# Binding a bacterial GNAT family N-acetyltransferase

This site poses a problem of mixed chemistry. The target, a bacterial GNAT family N-acetyltransferase, presents acidic side chains beside nonpolar strand surfaces and a glycine-rich loop with exposed backbone. A binder has to cover the nonpolar patches without stripping water from polar groups that it cannot then pair.

Target sequence: MRRYESRDLESVVEVFRSNIPKYFTPGEESELREFLEKEAEEYYVAETGGEIIGAGGVALNKDQTVSLCWGMIRADHLGTGKGLELTEFRIQKAQEKYGLLPIVISTSQHTQGFYEKLGFQMTKHVPEGFGPGIDICEMRLNVSTTDTHR

Starting binder, a 71-residue miniprotein: QPLPPLDTAAESLMYRIYHHLRIKYGTGSQFHVPADEIQRAVYDAIDSGKYDDDPEFRELRDRYRAALAAQ

Folding the sequences together gives this model.
Amino acid sequence: MRRYESRDLESVVEVFRSNIPKYFTPGEESELREFLEKEAEEYYVAETGGEIIGAGGVALNKDQTVSLCWGMIRADHLGTGKGLELTEFRIQKAQEKYGLLPIVISTSQHTQGFYEKLGFQMTKHVPEGFGPGIDICEMRLNVSTTDTHR
Amino acid sequence: QPLPPLDTAAESLMYRIYHHLRIKYGTGSQFHVPADEIQRAVYDAIDSGKYDDDPEFRELRDRYRAALAAQ
């Protein structure tokens, strides 16, 4: 994992496009581009063989929670453990920067099970909240007090 | 001043309207926003009439009003 740089913008957009329609909608591309240009301070990319195959970040919310934001793995690398690696990296970065604040994510019913295995619990389920066939699953991880460092 | 609680059907339509307006018109926020703020934003968007020329918005609005009346 390395920090996102502005030269990565189009490569990240291609990863985003590979996740349509299952995980994102086409209309979200303009929102992603604006985020990448103006708000991507704690945003990271995953590379394999010099290619960007994933991206994701963290952001502080007004209610003192930390969102995992714009998390994606290029479709041809799904199911390879790269999604887990990126998510664990982002959880670690959220804890390093924001301490014990709860970590939240809005995701779909397609990825709910993935986050449950990481200890996230669903806090809200909105049938078709993202559109036909795509539910909103809001999930929350309360930060563990497990001390793995000094 | 507080808006009434929503059942599941109305809440789903509230989120669909919010998402539609965010994607098409750049309103709202991509970050976590409390549900009561979303409900207020959707109420204000409907009450204003600003988006009534949008056929997709009108369909969602009419379904939302029907869901509100049914709860």
């Amino acid at each position: 994992m390395r920090r996102y740089e502005s030269r990565d913008l189009e490569s990240v957009v291609e990863v985003f496009r590979s996740n349509i329609p299952k995980y994102f909608t086409p209309g979200e591309e303009s929102e992603l581009r604006e985020f990448l240009e103006k708000e991507a301070e704690e945003y990271y990319v995953a590379e394999t063989g010099g290619e960007i195959i994933g991206a994701g970040g963290v952001a502080l919310n007004k209610d003192q929670t930390v969102s995992l934001c714009w998390g994606m793995i290029r479709a041809d690398h799904l199911g390879t453990g790269k999604g887990l690696e990126l998510t664990e990296f982002r959880i670690q970065k959220a804890q390093e920067k924001y301490g014990l604040l709860p970590i939240v994510i809005s995701t779909s019913q397609h990825t709910q099970g993935f986050y449950e295995k990481l200890g996230f619990q669903m806090t809200k389920h909105v049938p078709e909240g993202f559109g036909p066939g795509i539910d909103i699953c809001e999930m929350r991880l309360n930060v563990s007090t497990t001390d793995t460092h000094r | 001043q507080p808006l009434p609680p929503l059942d599941t059907a109305a809440e789903s339509l509230m989120y669909r309207i919010y998402h539609h307006l965010r994607i098409k018109y750049g309103t709202g926020s991509q970050f976590h926003v409390p549900a009561d703020e979303i409900q207020r934003a959707v109420y204000d968007a409907i009450d204003s009439g600003k988006y009534d020329d949008d056929p997709e918005f009108r369909e969602l609005r009419d379904r939302y009003r029907a869901a509100l009346a049914a709860q």

All structures and effects here come from computational prediction, and none from a binding measurement. Each trial mutates the binder and compares it with the baseline, the best design up to that point.

## The first helix against the target's strands and loops

Trial 1 combines two mutations, Ser12 to Glu and Tyr15 to Lys. Ser12 hydrogen-bonds to the backbone of target Pro127, and Tyr15 rests on target Val126 and Ile136. The pair is computed to be strongly unfavorable, and the baseline stays. The binder has no reliable placement on the target. Losing a backbone hydrogen bond or putting charge on a nonpolar patch could each be responsible, and this trial cannot separate them.

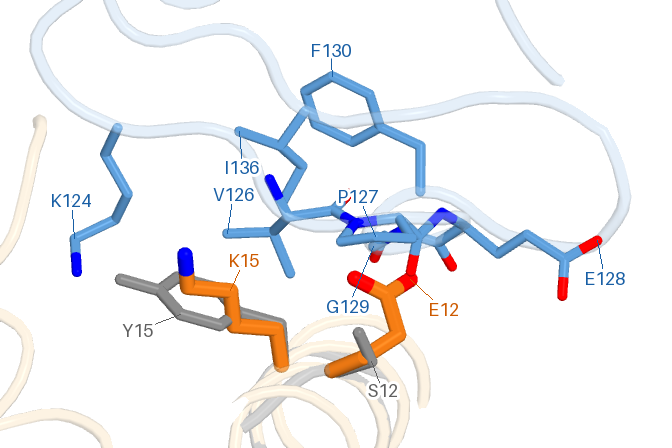
Ser12 to Glu and Tyr15 to Lys, overlaid on the earlier pose near target Val126, Pro127 and Ile136, with old side chains gray, new ones orange and target residues blue. The close-ups each come from a single predicted structure, whose polar contacts are dashed; the text counts only contacts that most of the models share.

Trial 2 changes Ile23 to Tyr, at a helix position that only grazes target Glu28. The mutation is predicted to be harmless, but with no gain it is not kept. The tyrosine finds no persistent partner, so its extra bulk probably adds little to the interface.

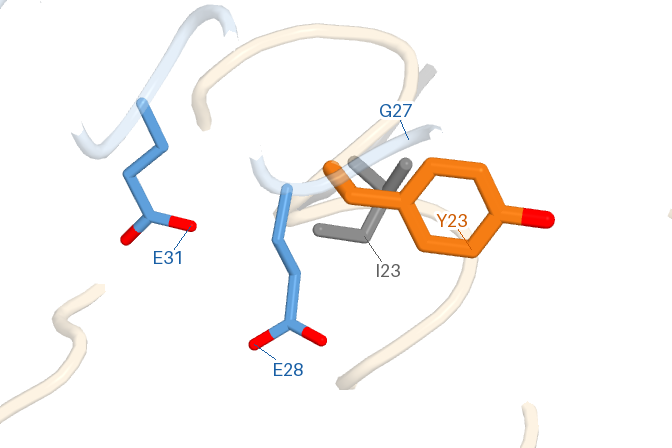
Ile23 to Tyr, with target Gly27, Glu28 and Glu31.

In trial 3, Tyr15 to Met replaces the ring lying on target Val126 and Ile136. This is predicted to be harmful, and the docking becomes uncertain. Methionine is nonpolar but flexible and lacks a hydroxyl, which suggests that hydrophobicity alone is not enough here.

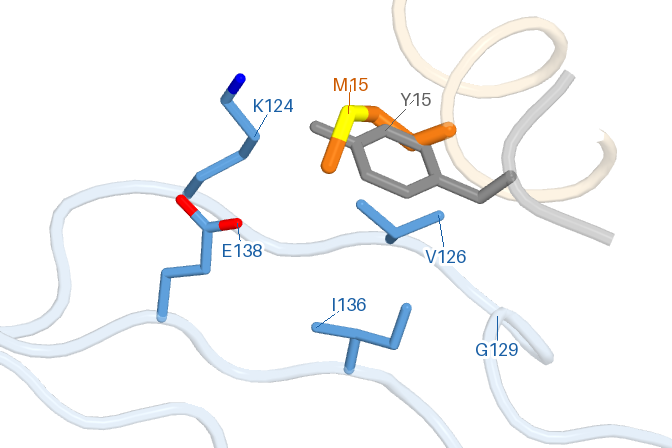
Tyr15 to Met, with target Lys124, Val126, Ile136 and Glu138.

Trial 4 makes Arg16 to Leu. The arginine lies along Glu128, Gly129 and Pro132 in the target's glycine-rich loop. The change is computed to be unfavorable, leaving no well-defined complex. A long, positive side chain plausibly suits this polar, acidic loop better than a short, branched hydrocarbon does.

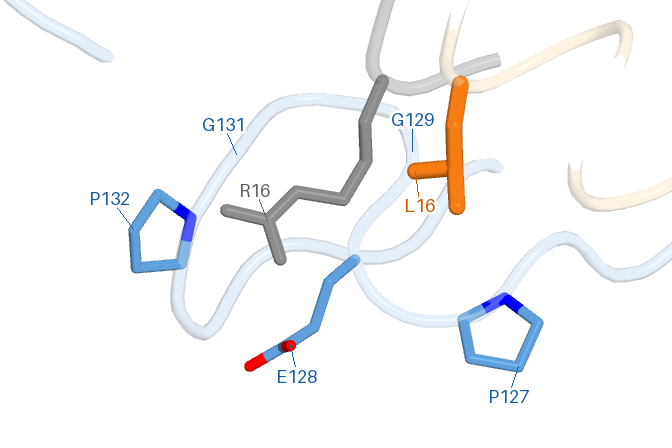
Arg16 to Leu, with target Glu128, Gly129 and Pro132.

## The binder's loop and the charges around the site

Trial 5 tests Phe31 to Met in the binder's loop, where the ring contacts target Glu39 and Ala59. The computed effect is neutral, and the baseline is unchanged. Methionine keeps the Ala59 contact but loses Glu39, while binder Gln30 gains a backbone hydrogen bond to target Glu31. The gain may offset the loss, or this position may simply tolerate different nonpolar shapes.

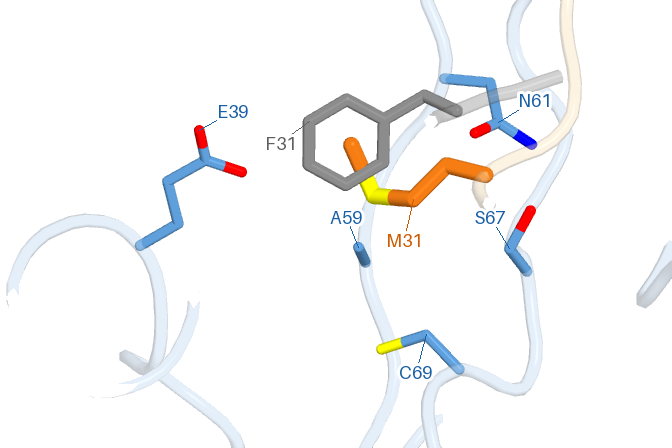
Phe31 to Met, with target Glu39, Ala59 and Cys69.

Trial 6 pairs Arg22 to His with Glu37 to Leu. Arg22 forms a salt bridge with target Glu31, whereas Glu37, on the second helix, just brushes target Lys62. Together they are predicted to be very harmful, and no dependable binding geometry emerges. Histidine is shorter than arginine and mostly uncharged, so a broken salt bridge is a reasonable suspect, although Leu37 may share the blame.

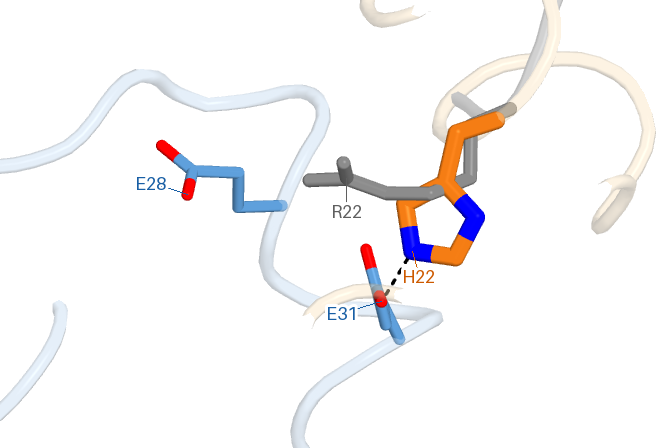
Arg22 to His, with target Glu28 and Glu31.

## Around the target's Lys124 and Val126

Trial 7 introduces Tyr15 to Glu, again over target Val126 and Ile136. The result is computed to be strongly unfavorable, with the binder's position unresolved. Target Lys124 is nearby, but any attraction to it probably cannot repay the cost of removing the ring and holding a carboxylate against nonpolar side chains.

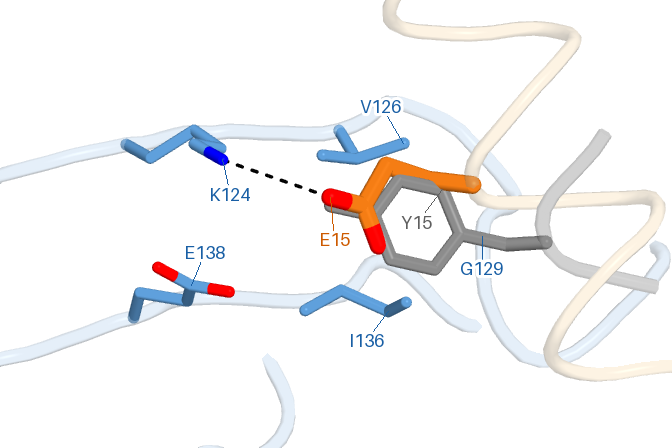
Tyr15 to Glu, with target Lys124, Val126, Ile136 and Glu138.

Trial 8 makes Glu11 to Val and Ala35 to Glu. Glu11 has a salt bridge to target Lys124, which Ala35 only skims. The combination is predicted to be harmless, with no advantage, and is not adopted. Val11 now packs against target Val126, and Glu35 takes over the salt bridge. It appears that Lys124 can receive its acidic partner from either helix.

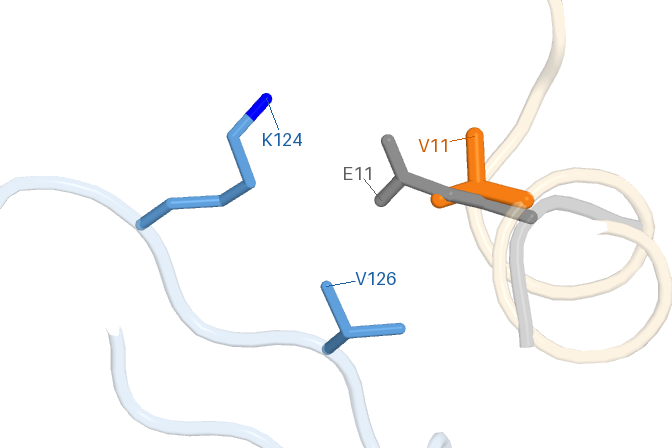
Glu11 to Val, with target Lys124 and Val126.

Trial 9 makes Glu11 to Ile alone, at the residue paired with target Lys124. The prediction is that this is harmful, and the complex loses definition. Unlike trial 8, it supplies no replacement acid, which may explain the difference. Isoleucine is also larger than valine, so poor fit remains possible.

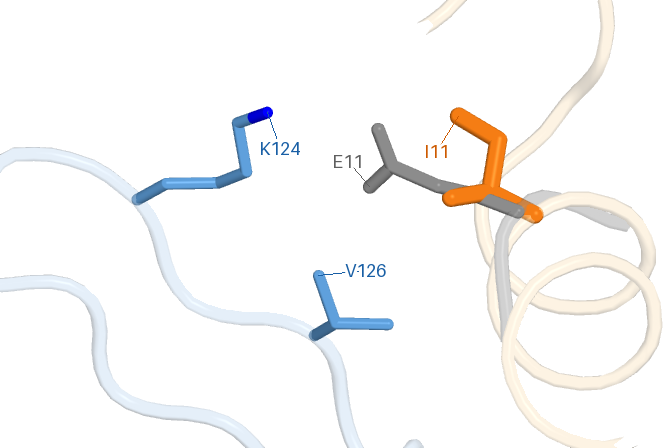
Glu11 to Ile, with target Lys124 and Val126.

## Along the face of the first helix

Trial 10 is Ile23 to Leu, where the isoleucine makes marginal contact with target Glu28. No real change is computed, so the baseline stands. Leucine settles against target Thr25, but this extra packing seems too modest to matter.

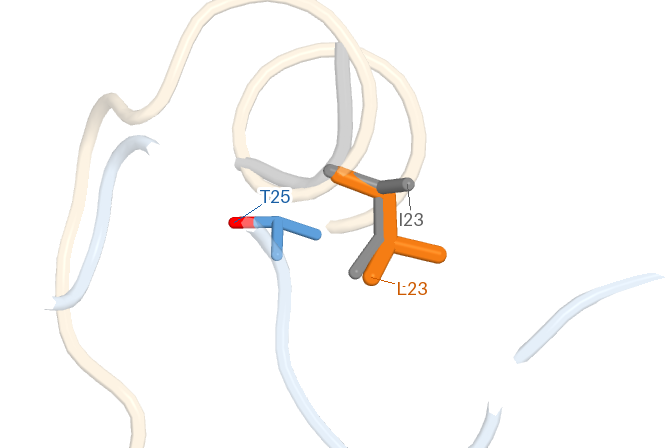
Ile23 to Leu near target Thr25, with the old binder overlaid on the new pose.

Trial 11 joins Tyr15 to Gln with Ala35 to Ser. The tyrosine covers target Val126 and Ile136, and the alanine sits at the fringe of target Lys124. The pair is computed to be unfavorable and cannot be docked with confidence. Loss of the ring would fit the earlier results at position 15, though the serine's effect is not isolated.

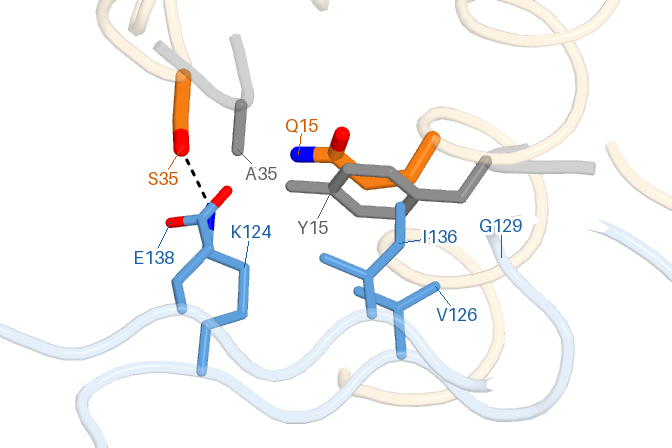
Tyr15 to Gln and Ala35 to Ser, with target Lys124, Val126 and Ile136.

In trial 12, Tyr15 to Trp offers target Val126 and Ile136 a larger aromatic surface. It is predicted to be harmful, and the binder finds no convincing orientation. Aromatic character is apparently insufficient: tyrosine's size, its hydroxyl or both may be needed.

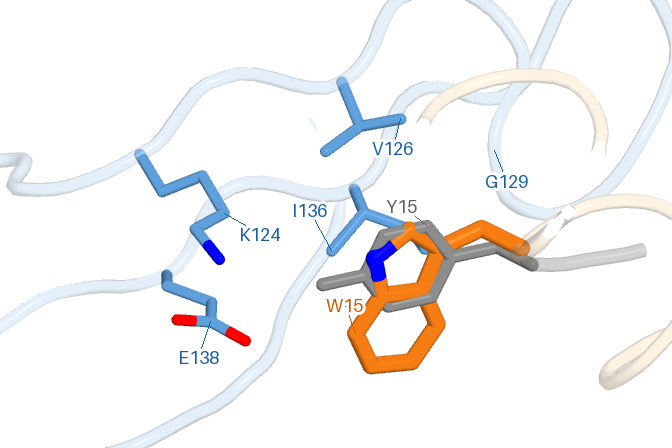
Tyr15 to Trp, with target Lys124, Val126, Ile136 and Glu138.

Trial 13 changes Ile23 to Lys, at the position that grazes target Glu28. This mutation is computed to be favorable and becomes the baseline. Lys23 packs against target Thr25 and Glu28 and hydrogen-bonds to the backbone of target Phe130, while its own backbone bonds to target Thr25 and Gly27. Binder Gln30 also gains the backbone hydrogen bond to target Glu31 seen in trial 5. Lysine probably succeeds where tyrosine and leucine add nothing because its flexible chain delivers a charged donor to exposed backbone in an acidic neighborhood.

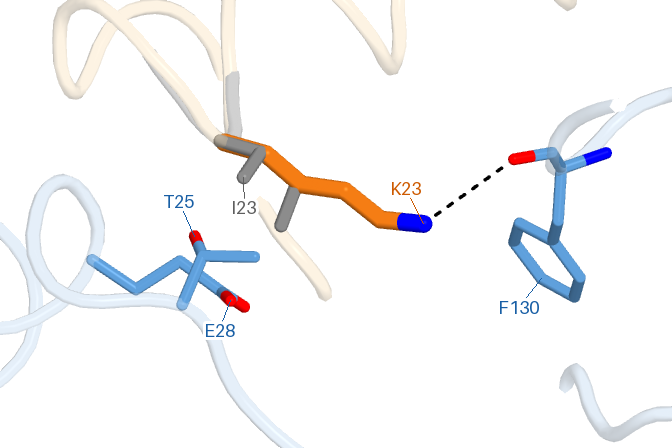
Ile23 to Lys near target Thr25, Glu28 and Phe130, with the old binder overlaid on the new pose.

Trial 14 applies Tyr15 to Lys to this baseline. Here the tyrosine hydrogen-bonds to target Lys124 and packs against that residue, Val126, Gly129 and Ile136. The mutation is predicted to be very harmful, with no trustworthy complex, and Tyr15 stays. Lysine gives up the flat packing surface and brings a like charge near Lys124, both likely costs. This also suggests that Lys15 alone could account for trial 1.

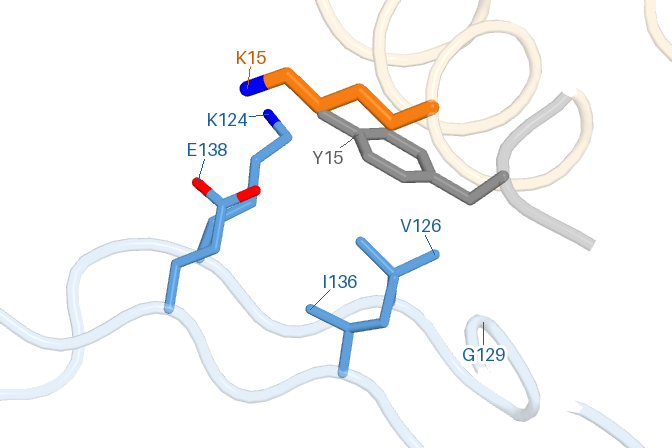
Tyr15 to Lys, with target Lys124, Val126, Gly129 and Ile136.

## Aromatic and polar contacts of the loop and helix

Trial 15 makes two loop mutations, Phe31 to Tyr and His32 to Tyr. In the current baseline, Phe31 contacts target Phe35, Ala59, Cys69 and Trp70. His32 rests on target Val104, hydrogen-bonds to Asp63 and uses its backbone to bond to Ser67. The pair is predicted to be helpful, and both are carried forward with Lys23.

Tyr31 retains only the Cys69 and Trp70 contacts. Tyr32 preserves the histidine's interactions and extends its packing to target Asn61, Ile105 and Glu138. Elsewhere, binder Tyr15 gains a hydrogen bond to target Glu138 and binder Pro34 meets target Asp63, while binder Arg16 loses contact with target Glu128. Broader coverage of the strands is a plausible reason for the gain, but neither tyrosine is tested alone.

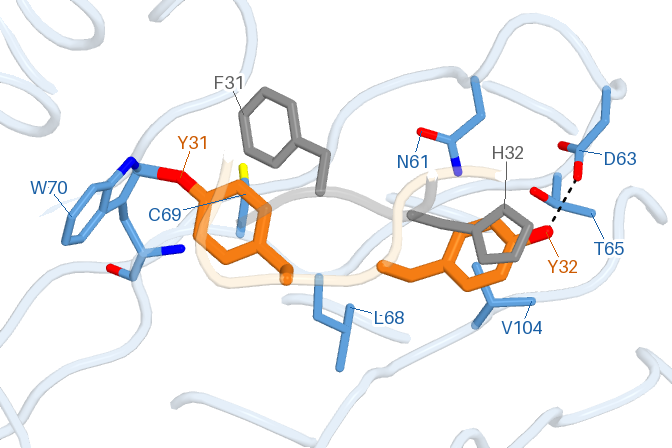
His32 to Tyr and Phe31 to Tyr, with target Asn61, Asp63, Cys69, Trp70 and Val104.

Trial 16 tests His19 to Arg, where the histidine ring packs against target Phe130. The change is computed to be strongly unfavorable, so His19 remains. The variant has no secure placement. A compact ring may fit against the phenylalanine where a long, charged side chain cannot.

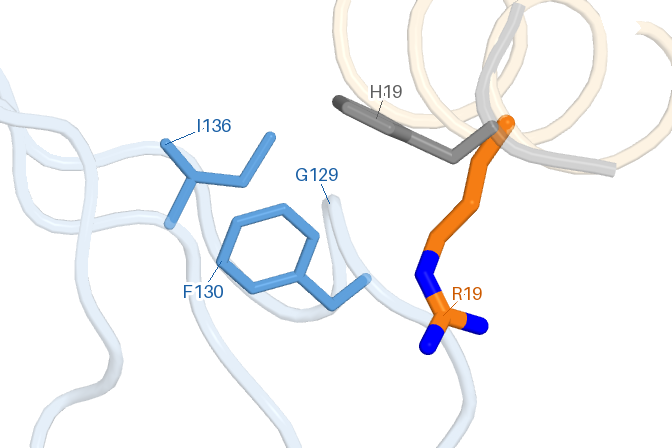
His19 to Arg, with target Gly129, Phe130 and Ile136.

Trial 17 changes Ser29 to Arg in the binder's loop, where the serine scarcely reaches target Glu31. The mutation is predicted to be helpful and enters the baseline. Arg29 hydrogen-bonds to target Asn61, with no salt bridge to Glu31 apparent. Its length probably lets it reach a polar partner that serine cannot.

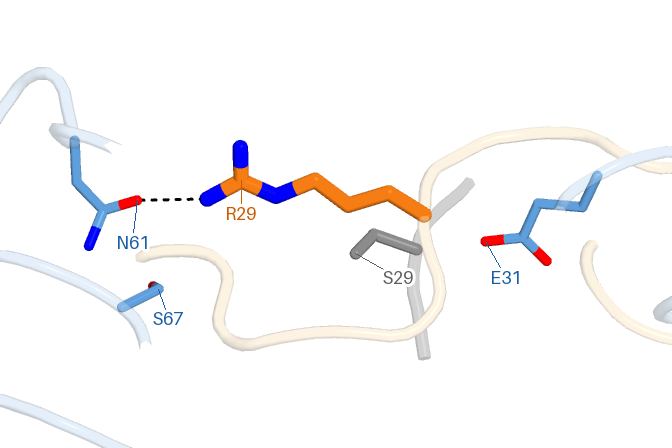
Ser29 to Arg, with target Glu31, Asn61 and Ser67.

## What the target wants from a binder

The best design comes from trial 17 and carries Ile23 to Lys, Ser29 to Arg, Phe31 to Tyr and His32 to Tyr. Together these are computed to be strongly favorable relative to the start, and the interface is predicted with confidence.

Final sequence: QPLPPLDTAAESLMYRIYHHLRKKYGTGRQYYVPADEIQRAVYDAIDSGKYDDDPEFRELRDRYRAALAAQ

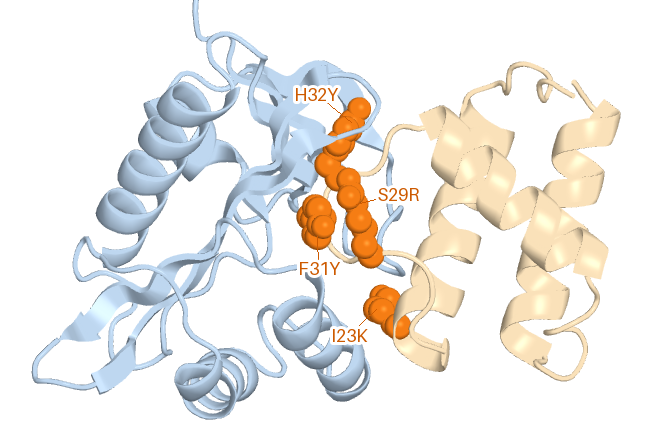
The whole final complex, with the target pale blue, the binder pale orange and side chains that differ from the start as orange spheres.

On the binder's first helix, the predictions favor tyrosine at position 15, where it covers target Val126, Gly129 and Ile136 and hydrogen-bonds to Lys124 and Glu138. They favor His19 against target Phe130, Arg16 along Glu128 and Gly129, and Lys23 bonding to the Phe130 backbone. Complementary charges flank these contacts: binder Glu11 pairs with target Lys124, and binder Arg22 with target Glu28 and Glu31. Ser12 keeps its bond to the target's Pro127 backbone, although neither it nor Arg22 is tested alone.

In the binder's loop, the predictions favor a long hydrogen-bond donor at position 29 for target Asn61, and tyrosines together at 31 and 32. In the final model, Tyr31 lies against target Phe35, Ala59, Ser67, Cys69 and Trp70, while Tyr32 packs on Asn61, Val104 and Glu138 and bonds to Asp63. Binder Gln30 adds packing on target Phe24 and Trp70.

The predictions argue against replacing Tyr15, especially with a charged residue, against leucine at 16 or arginine at 19, and against leaving target Lys124 without an acidic partner. Swapping in leucine or tyrosine at 23 brings no computed gain. The favored approach is to preserve the rings that already fit and let long, positively charged side chains reach polar partners from lightly engaged positions.